The starting design is a 121-residue nanobody modelled against a conserved protein from Lactobacillus crispatus. It sits across a largely helical surface and reaches onto a neighbouring strand. All structures and binding outcomes here are computed, not measured.

Target sequence: MYKIVFYQDKNGRREVEEYLKRISSSKQLNDKRVAGKLCYQLELLELLGPQIEYPQARFLRGLKYPIWELRPLPERVFFIAWQKDNFVLLSHYTKDQNKTDIKQLNHAIRLADDWFERFGK

Starting design: QVQLVESGGGLVQPGGSLRLSCAASGFTFSNYAMYWVRQPPGKGLEWVSGIFASGSIKIYADSVEGRFTIIRDNDKKMVYLQMTSLKTEDTAVYYCAKGGGIGEQLEGNYEGQGTQVTVSS

A model of the two together, with the target as the first chain:
Amino acid sequence: MYKIVFYQDKNGRREVEEYLKRISSSKQLNDKRVAGKLCYQLELLELLGPQIEYPQARFLRGLKYPIWELRPLPERVFFIAWQKDNFVLLSHYTKDQNKTDIKQLNHAIRLADDWFERFGK
Amino acid sequence: QVQLVESGGGLVQPGGSLRLSCAASGFTFSNYAMYWVRQPPGKGLEWVSGIFASGSIKIYADSVEGRFTIIRDNDKKMVYLQMTSLKTEDTAVYYCAKGGGIGEQLEGNYEGQGTQVTVSS
């Protein structure tokens, strides 16, 4: 079984963990639906690891790091593998158009840079 | 069939401690996240805490973080909520809930009678 780790910046902020807590506590129907989907996908990631399948997760090709995305639509959560049997959840965003948002992807890459610099590969 | 049986509630003074238990049956317990929700008197359900299948992720509502600890025992098919520094606003019926299923809402997965916690002088 795999372990999931939340990215934490130098100030201790955990963007994805804070998001998950917020939507899990929300009374808004759309937030409840995303929370259910995200929790299910995290359960699959713990169980299956890199064998998790589309449409639950997708591997992103041609990047500095082997970044994946979880798909609790319309949200995305970027993550990477780290050491043996760990996955680090980096960032999240709402996809409101068909194109990949390069700013959001670059943000995830910067968080991965920071994580590996502080904690090693 | 899924069964969740809560226990361990009672009357405690403010600042006191209590440990709730949830016995699970009728599903592969070790594959699912488990949650605690509560219903304060005259109010709707509110999410309290969650623990994922591996135990590597524990999440808490802001109102209980630092005071409550969620724990699971996959061998015994049990989930617990260790409550400390209890406040009168923690008075509620507490339910455990099973995770899982694409698009399922967290609050819709509880099956038990709940267990009453009353925090009063």

Numbering runs sequentially along each chain, without an antibody scheme. Binder Phe52, Ile57 and Ile59 cover a hydrophobic patch that includes target Ile4, Phe6, Leu20 and Leu42. Beside it, the binder hydrogen-bonds to target Glu43 and Glu46. Binder Asp62 and Glu65 form salt bridges with target Lys21, as binder Glu107 does with target Lys32. Each variant is built on, and compared with, the best design so far, called the template.

## Variant 1

Binder Phe52 rests against target Cys39, Leu42, Glu43 and Glu46. Were the binder to carry Phe52→Leu, how would it fare?

Prediction: Likely worse than the template. Leucine keeps target Leu42 and Glu46 but loses Cys39 and Glu43, and binder Ile102 leaves target Tyr40. In this setting, the smaller side chain seems to fill the site less well.

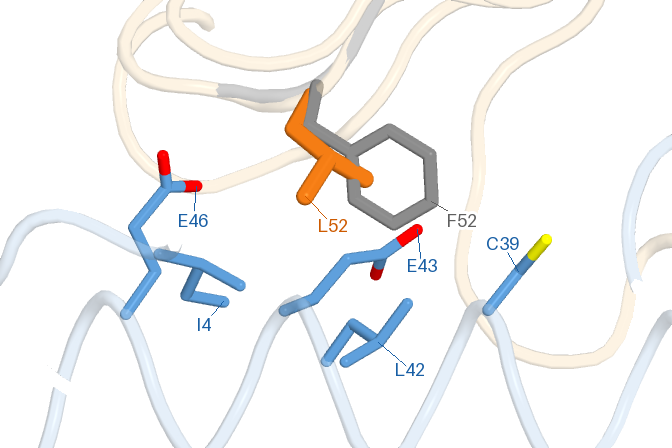
Phe52→Leu beside target Cys39, Leu42, Glu43 and Glu46, with the old side chain gray, the new one orange and target residues blue. In every panel, a dashed line is a polar contact in that particular model; a bond that most other predictions lack is treated as absent in the text.

## Variant 2

Binder Ala33 lies against target Glu43. What consequence does Ala33→Ser have for binding?

Prediction: Modelled binding becomes much weaker. No reliable placement emerges, and the contacts do not explain why one added hydroxyl costs so much.

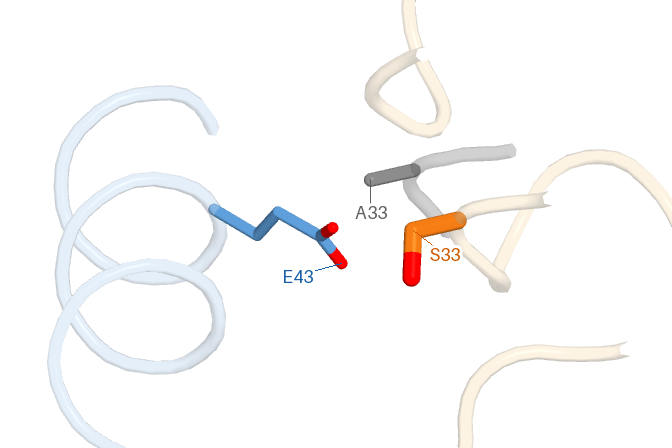
Ala33→Ser beside target Glu43.

## Variant 3

Binder Ala33 touches target Glu43, binder Ala53 meets target Met1 and bonds through its backbone to Glu46, and binder Glu107 pairs with target Lys32. Does Ala33→Ser + Ala53→Asn + Glu107→Gly leave affinity intact?

Prediction: Computed affinity actually increases, and this becomes the template. Ser33 hydrogen-bonds to target Glu43 through both side chain and backbone. Asn53 bonds to that glutamate's backbone and keeps the link to target Glu46, while Gly107 gives up the salt bridge. The richer polar network plausibly helps, but since Ser33 alone does badly, its value apparently depends on the accompanying edits.

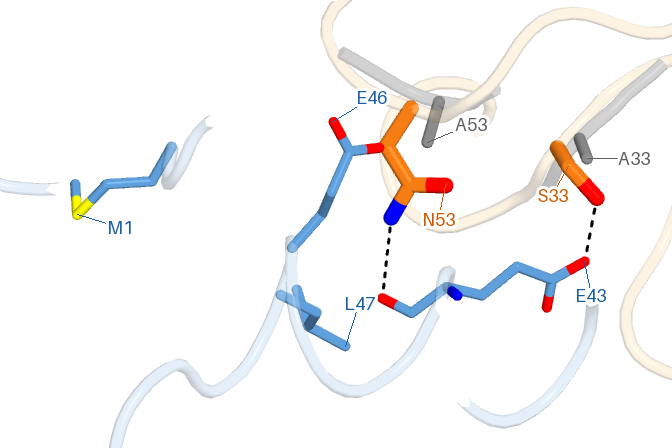
Ala53→Asn and Ala33→Ser with target Met1, Glu43, Glu46 and Leu47.

## Variant 4

Binder Ile102 and Gln105 touch target Tyr40 and Lys32 respectively, while binder Glu104 grazes target Lys32 and Gly36. How should Ile102→Phe + Glu104→Ser + Gln105→Glu be ranked?

Prediction: About level with the template, which stays. Phe102 touches target Tyr40 and Gln56, Ser104 skims target Gly36 and Lys37, and Glu105 remains against target Lys32. This stretch of loop appears fairly tolerant.

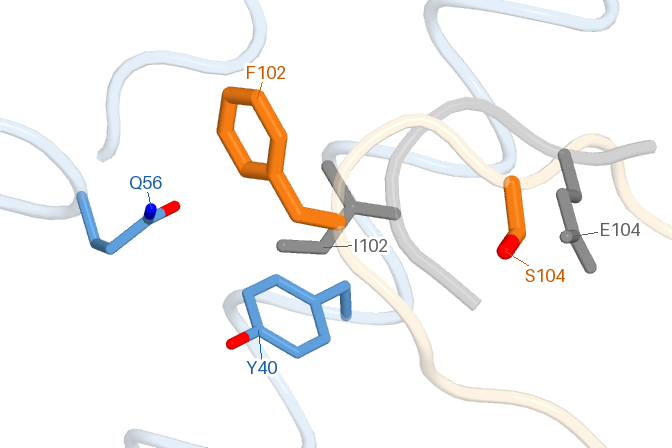
Ile102→Phe and Glu104→Ser with target Tyr40 and Gln56.

## Variant 5

Binder Ser54 hydrogen-bonds to target Glu46, binder Ile57 covers target Ile4 and Phe6, and binder Ile59 meets target Leu20. Does Ser54→Glu + Ile57→Leu + Ile59→Leu make a better binder?

Prediction: No, a far worse one is expected, with no dependable bound arrangement. Glu54 may repel target Glu46, and the leucines may fit differently, but these effects cannot be separated.

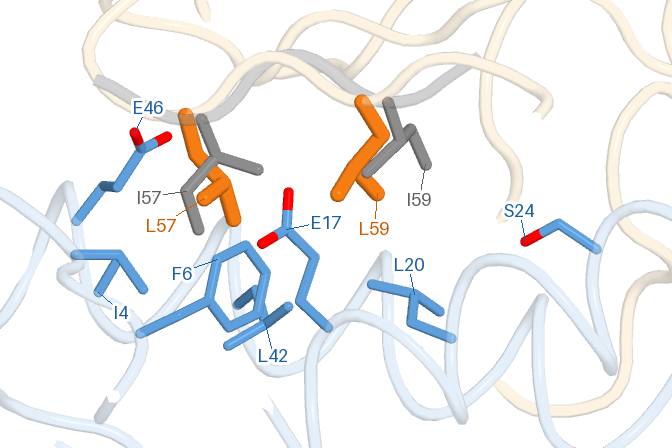
Ile57→Leu and Ile59→Leu near target Ile4, Phe6 and Leu20.

## Variant 6

The same binder residues still engage target Glu46, Ile4, Phe6 and Leu20. How would a binder carrying Ser54→Phe + Ile57→Pro + Ile59→Tyr fare?

Prediction: Likely far worse than the template. Its position on the target is uncertain. A lost hydroxyl, a backbone constrained by proline and two bulky rings could all contribute.

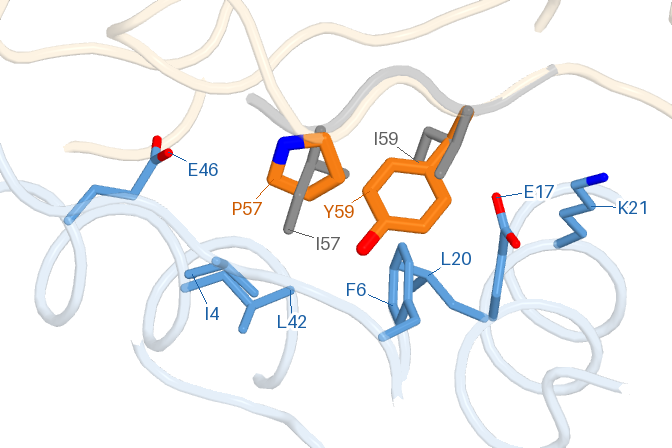
Ile59→Tyr and Ile57→Pro, overlaid on the template's pose, near target Ile4, Phe6, Leu20 and Lys21.

## Variant 7

Binder Ser30 has no lasting contact with the target. What does Ser30→Asn do to binding?

Prediction: Very little; modelled binding is essentially unchanged, and the edit is not kept. Asn30 only brushes target Met1, probably too lightly to matter.

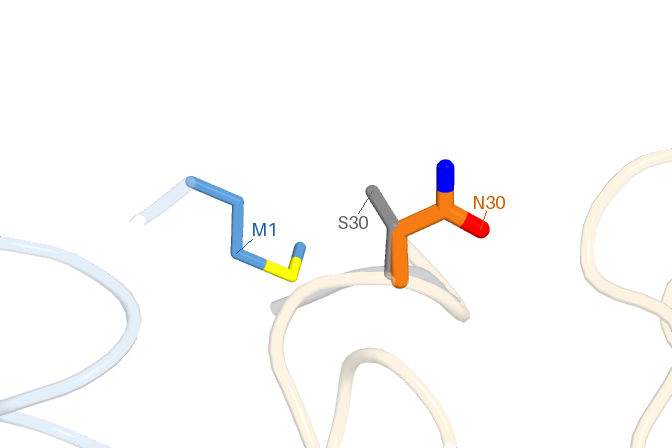
Ser30→Asn beside target Met1.

## Variant 8

Binder Phe52 touches target Cys39, Leu42 and Glu43, binder Asn53 bonds to target Glu43 and Glu46, and binder Gly103 skims target Arg33, Gly36 and Lys37. Does affinity remain intact with Phe52→Val + Asn53→Thr + Gly103→Glu?

Prediction: No, predicted affinity drops sharply, and no convincing complex forms. The shorter, branched residues at 52 and 53 may miss their partners, and Glu103 may crowd the helix.

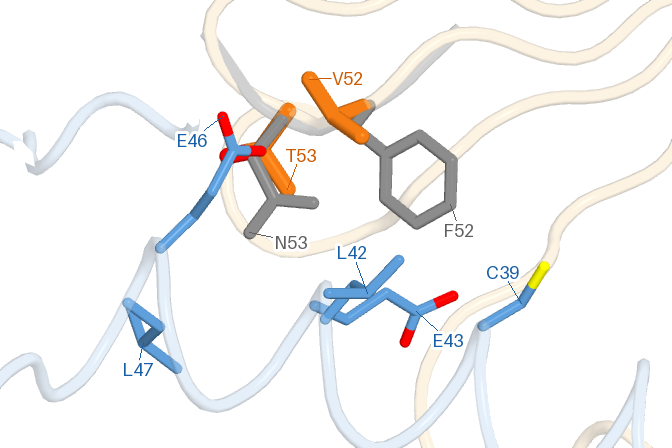
Asn53→Thr and Phe52→Val, overlaid on the template's pose, with target Cys39, Leu42, Glu43 and Glu46.

## Variant 9

Binder Tyr32 grazes target Glu43, while binder Ser30 and Met34 make no consistent contact. Where should Ser30→Asn + Tyr32→Gln + Met34→Ser rank?

Prediction: Above the template, which it replaces. Asn30 and Gln32 merely brush target Met1 and Glu43 respectively, and Ser34 stays out of the interface, but binder Ser54 now rests on target Met1. The benefit may be indirect, through how the loops settle. Asn30 alone is neutral, so the other edits probably play a part.

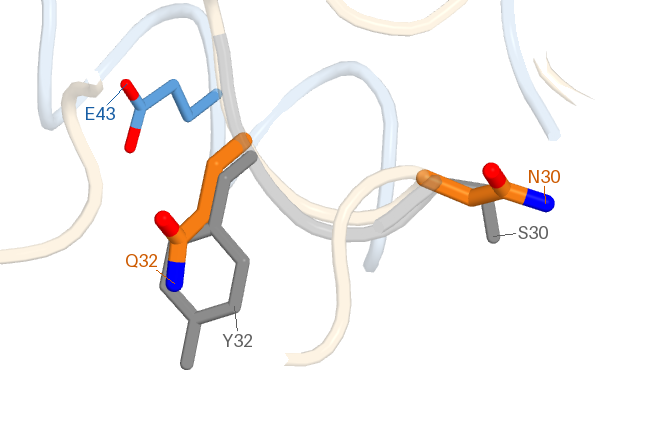
Tyr32→Gln and Ser30→Asn with target Glu43.

## Variant 10

Binder Asn30 brushes target Met1, binder Asn53 touches it and bonds to target Glu43 and Glu46, and binder Ile57 covers target Ile4 and Phe6. Does Asn30→Asp + Asn53→Tyr + Ile57→Leu improve the binder?

Prediction: No, it is expected to be far worse, and cannot be placed reliably. Tyrosine may be too large for the polar site that Asn53 occupies, though the other edits could share the blame.

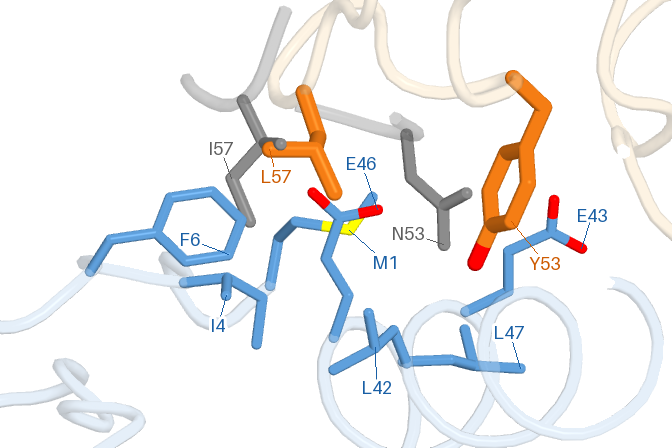
Asn53→Tyr and Ile57→Leu with target Met1, Ile4, Phe6, Glu43 and Glu46.

## Variant 11

Binder Phe52 now lies against target Cys39, Leu42 and Glu43. Were this template to carry Phe52→Leu, how would it fare?

Prediction: Likely better, and the edit is carried forward. Leu52 touches target Ile4, Leu42, Glu43 and Glu46. Binder Ile59 gains target Phe6, while binder Leu106 leaves target Cys39. The same edit hurts the starting design, so the intervening edits may seat the binder in a way that suits a smaller, more flexible side chain.

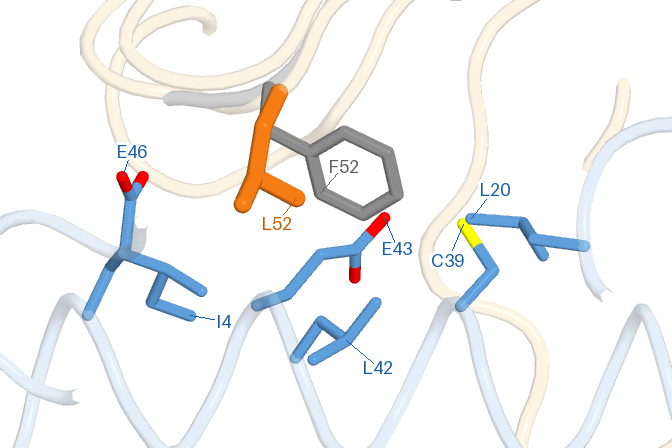
Phe52→Leu among target Ile4, Cys39, Leu42, Glu43 and Glu46.

## Variant 12

Binder Asn31 rests on target Leu47. What consequence does Asn31→Asp have?

Prediction: Computed binding becomes weaker. Asp31 still touches target Leu47, so contacts alone do not explain the loss. A negative charge may be unwelcome near target Glu43 and Glu46.

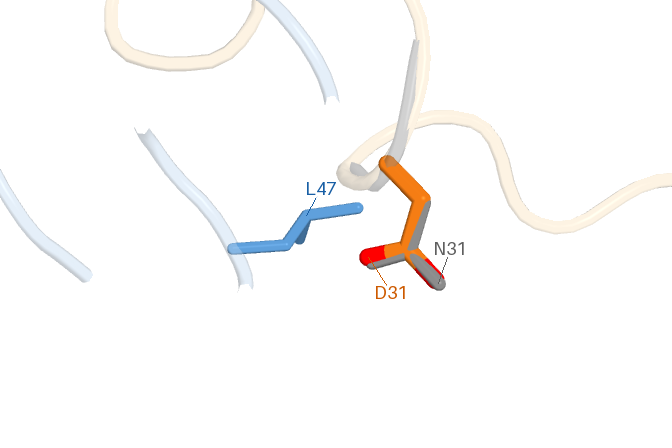
Asn31→Asp beside target Leu47.

## Variant 13

Binder Ser33 bonds to target Glu43, which binder Gly99 grazes. Binder Ser56 touches target Lys3 and bonds to target Glu46 and the Ile4 backbone. Does Ser33→Asn + Ser56→Thr + Gly99→Leu preserve affinity?

Prediction: No, expected affinity falls steeply, with no trustworthy docking arrangement. Each edit adds bulk, which probably crowds the hydrogen bonds around the two glutamates.

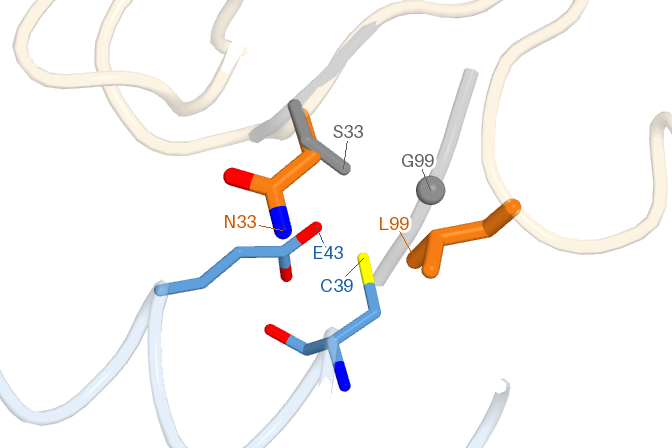
Ser33→Asn and Gly99→Leu, overlaid on the template's pose, with target Cys39 and Glu43.

## Variant 14

Binder Leu52 and Ile57 together cover target Ile4, Phe6, Leu42, Glu43 and Glu46, and the backbone of binder Gly100 bonds to target Glu43. How should Leu52→Val + Ile57→Pro + Gly100→Ala be ranked?

Prediction: Far below the template, without a well-defined bound position. Valine and proline may leave the hydrophobic patch poorly covered, and alanine may disfavor a backbone shape that glycine allows.

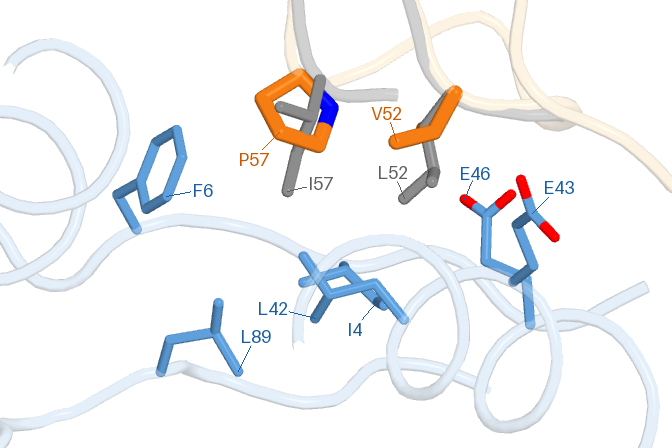
Leu52→Val and Ile57→Pro, overlaid on the template's pose, near target Ile4, Phe6 and Leu42.

## Variant 15

Binder Ile57 covers target Ile4 and Phe6, binder Gly100 bonds to target Glu43, and binder Gly101 skims target Gly36 and Tyr40. Does Ile57→Tyr + Gly100→Asn + Gly101→Tyr make a better binder?

Prediction: No, a much worse one is predicted. Tyr57 keeps target Phe6 and bonds to Glu17 but loses Ile4. Asn100 trades the Glu43 bond for contact with target Ala35 and Cys39, and Tyr101 finds no stable partner. Binder Ser56 loses its bond to target Ile4, while binder Ile59 and Ile102 leave target Phe6 and Tyr40. Such scattered losses suggest that the added bulk shifts the binder.

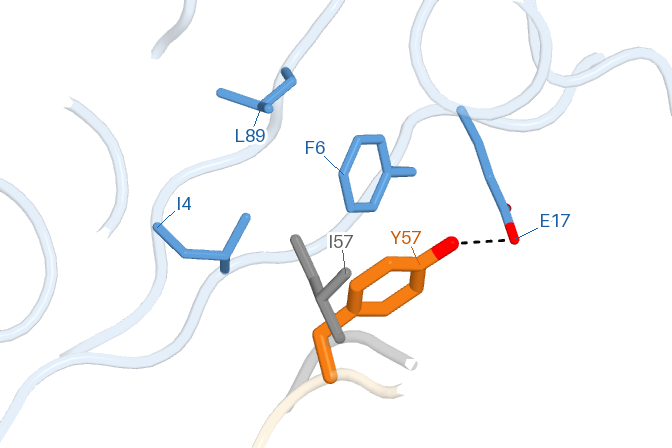
Ile57→Tyr with target Ile4, Phe6, Glu17 and Leu89.

## Variant 16

Binder Asn31 touches target Leu47, binder Leu52 meets target Ile4, Leu42, Glu43 and Glu46, and binder Ile102 rests on target Tyr40. How would Asn31→Ser + Leu52→Tyr + Ile102→Glu fare?

Prediction: Likely far worse than the template. Ser31 and Glu102 keep the old partners, Glu102 adds a hydrogen bond to target Gln56, and binder Asn53 settles against target Glu46. Tyr52, however, contacts target Leu20, Cys39 and Leu42, giving up Ile4 and both glutamates. That shift may outweigh the gains, although no edit is isolated.

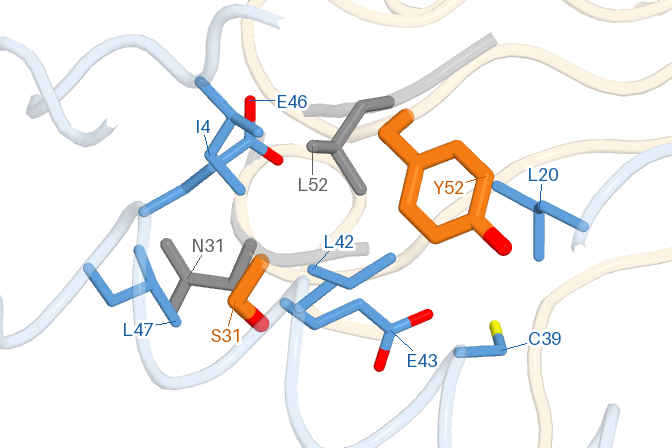
Leu52→Tyr and Asn31→Ser near target Leu20, Cys39, Leu42 and Leu47.

## What the target wants

The best design is variant 11, carrying Ser30→Asn + Tyr32→Gln + Ala33→Ser + Met34→Ser + Phe52→Leu + Ala53→Asn + Glu107→Gly. It is predicted to bind far better than the starting design, with a confidently modelled interface.

Final design: QVQLVESGGGLVQPGGSLRLSCAASGFTFNNQSSYWVRQPPGKGLEWVSGILNSGSIKIYADSVEGRFTIIRDNDKKMVYLQMTSLKTEDTAVYYCAKGGGIGEQLGGNYEGQGTQVTVSS

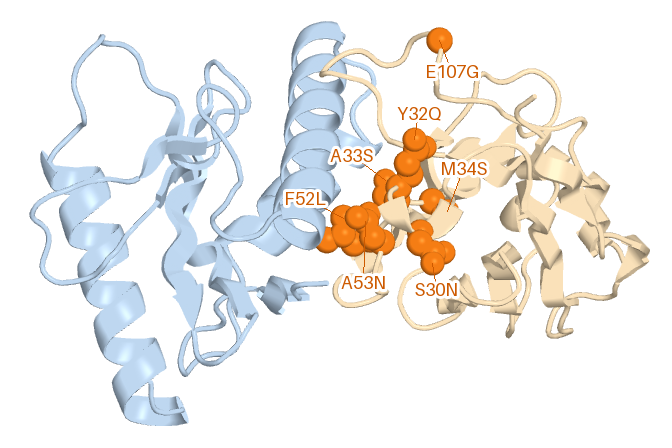
The final complex, with the target pale blue, the binder pale orange and side chains that differ from the start as orange spheres.

The predictions favor small, neutral hydrogen-bonding groups around target Glu43 and Glu46, supplied by binder Ser33, Asn53, Ser54, Ser56 and the Gly100 backbone. Alongside them, they favor medium-sized hydrophobic side chains, with binder Leu52, Ile57 and Ile59 covering target Ile4, Phe6, Leu20 and Leu42. Ser33 and Leu52 are favored only in the company of other edits, since each alone harms the starting design.

Around the rim, the binder retains Asn31 on target Leu47, Trp47 on target Ser24 and Ser25, Ile102 on target Tyr40, and the acidic Asp62 and Glu65 paired with target Lys21.

The predictions disfavor aspartate at binder position 31. They also disfavor combinations that enlarge the final design's small residues around the glutamates, put valine or tyrosine at 52, or replace Ile57, although these warnings come from grouped edits and do not establish the cost of any single one.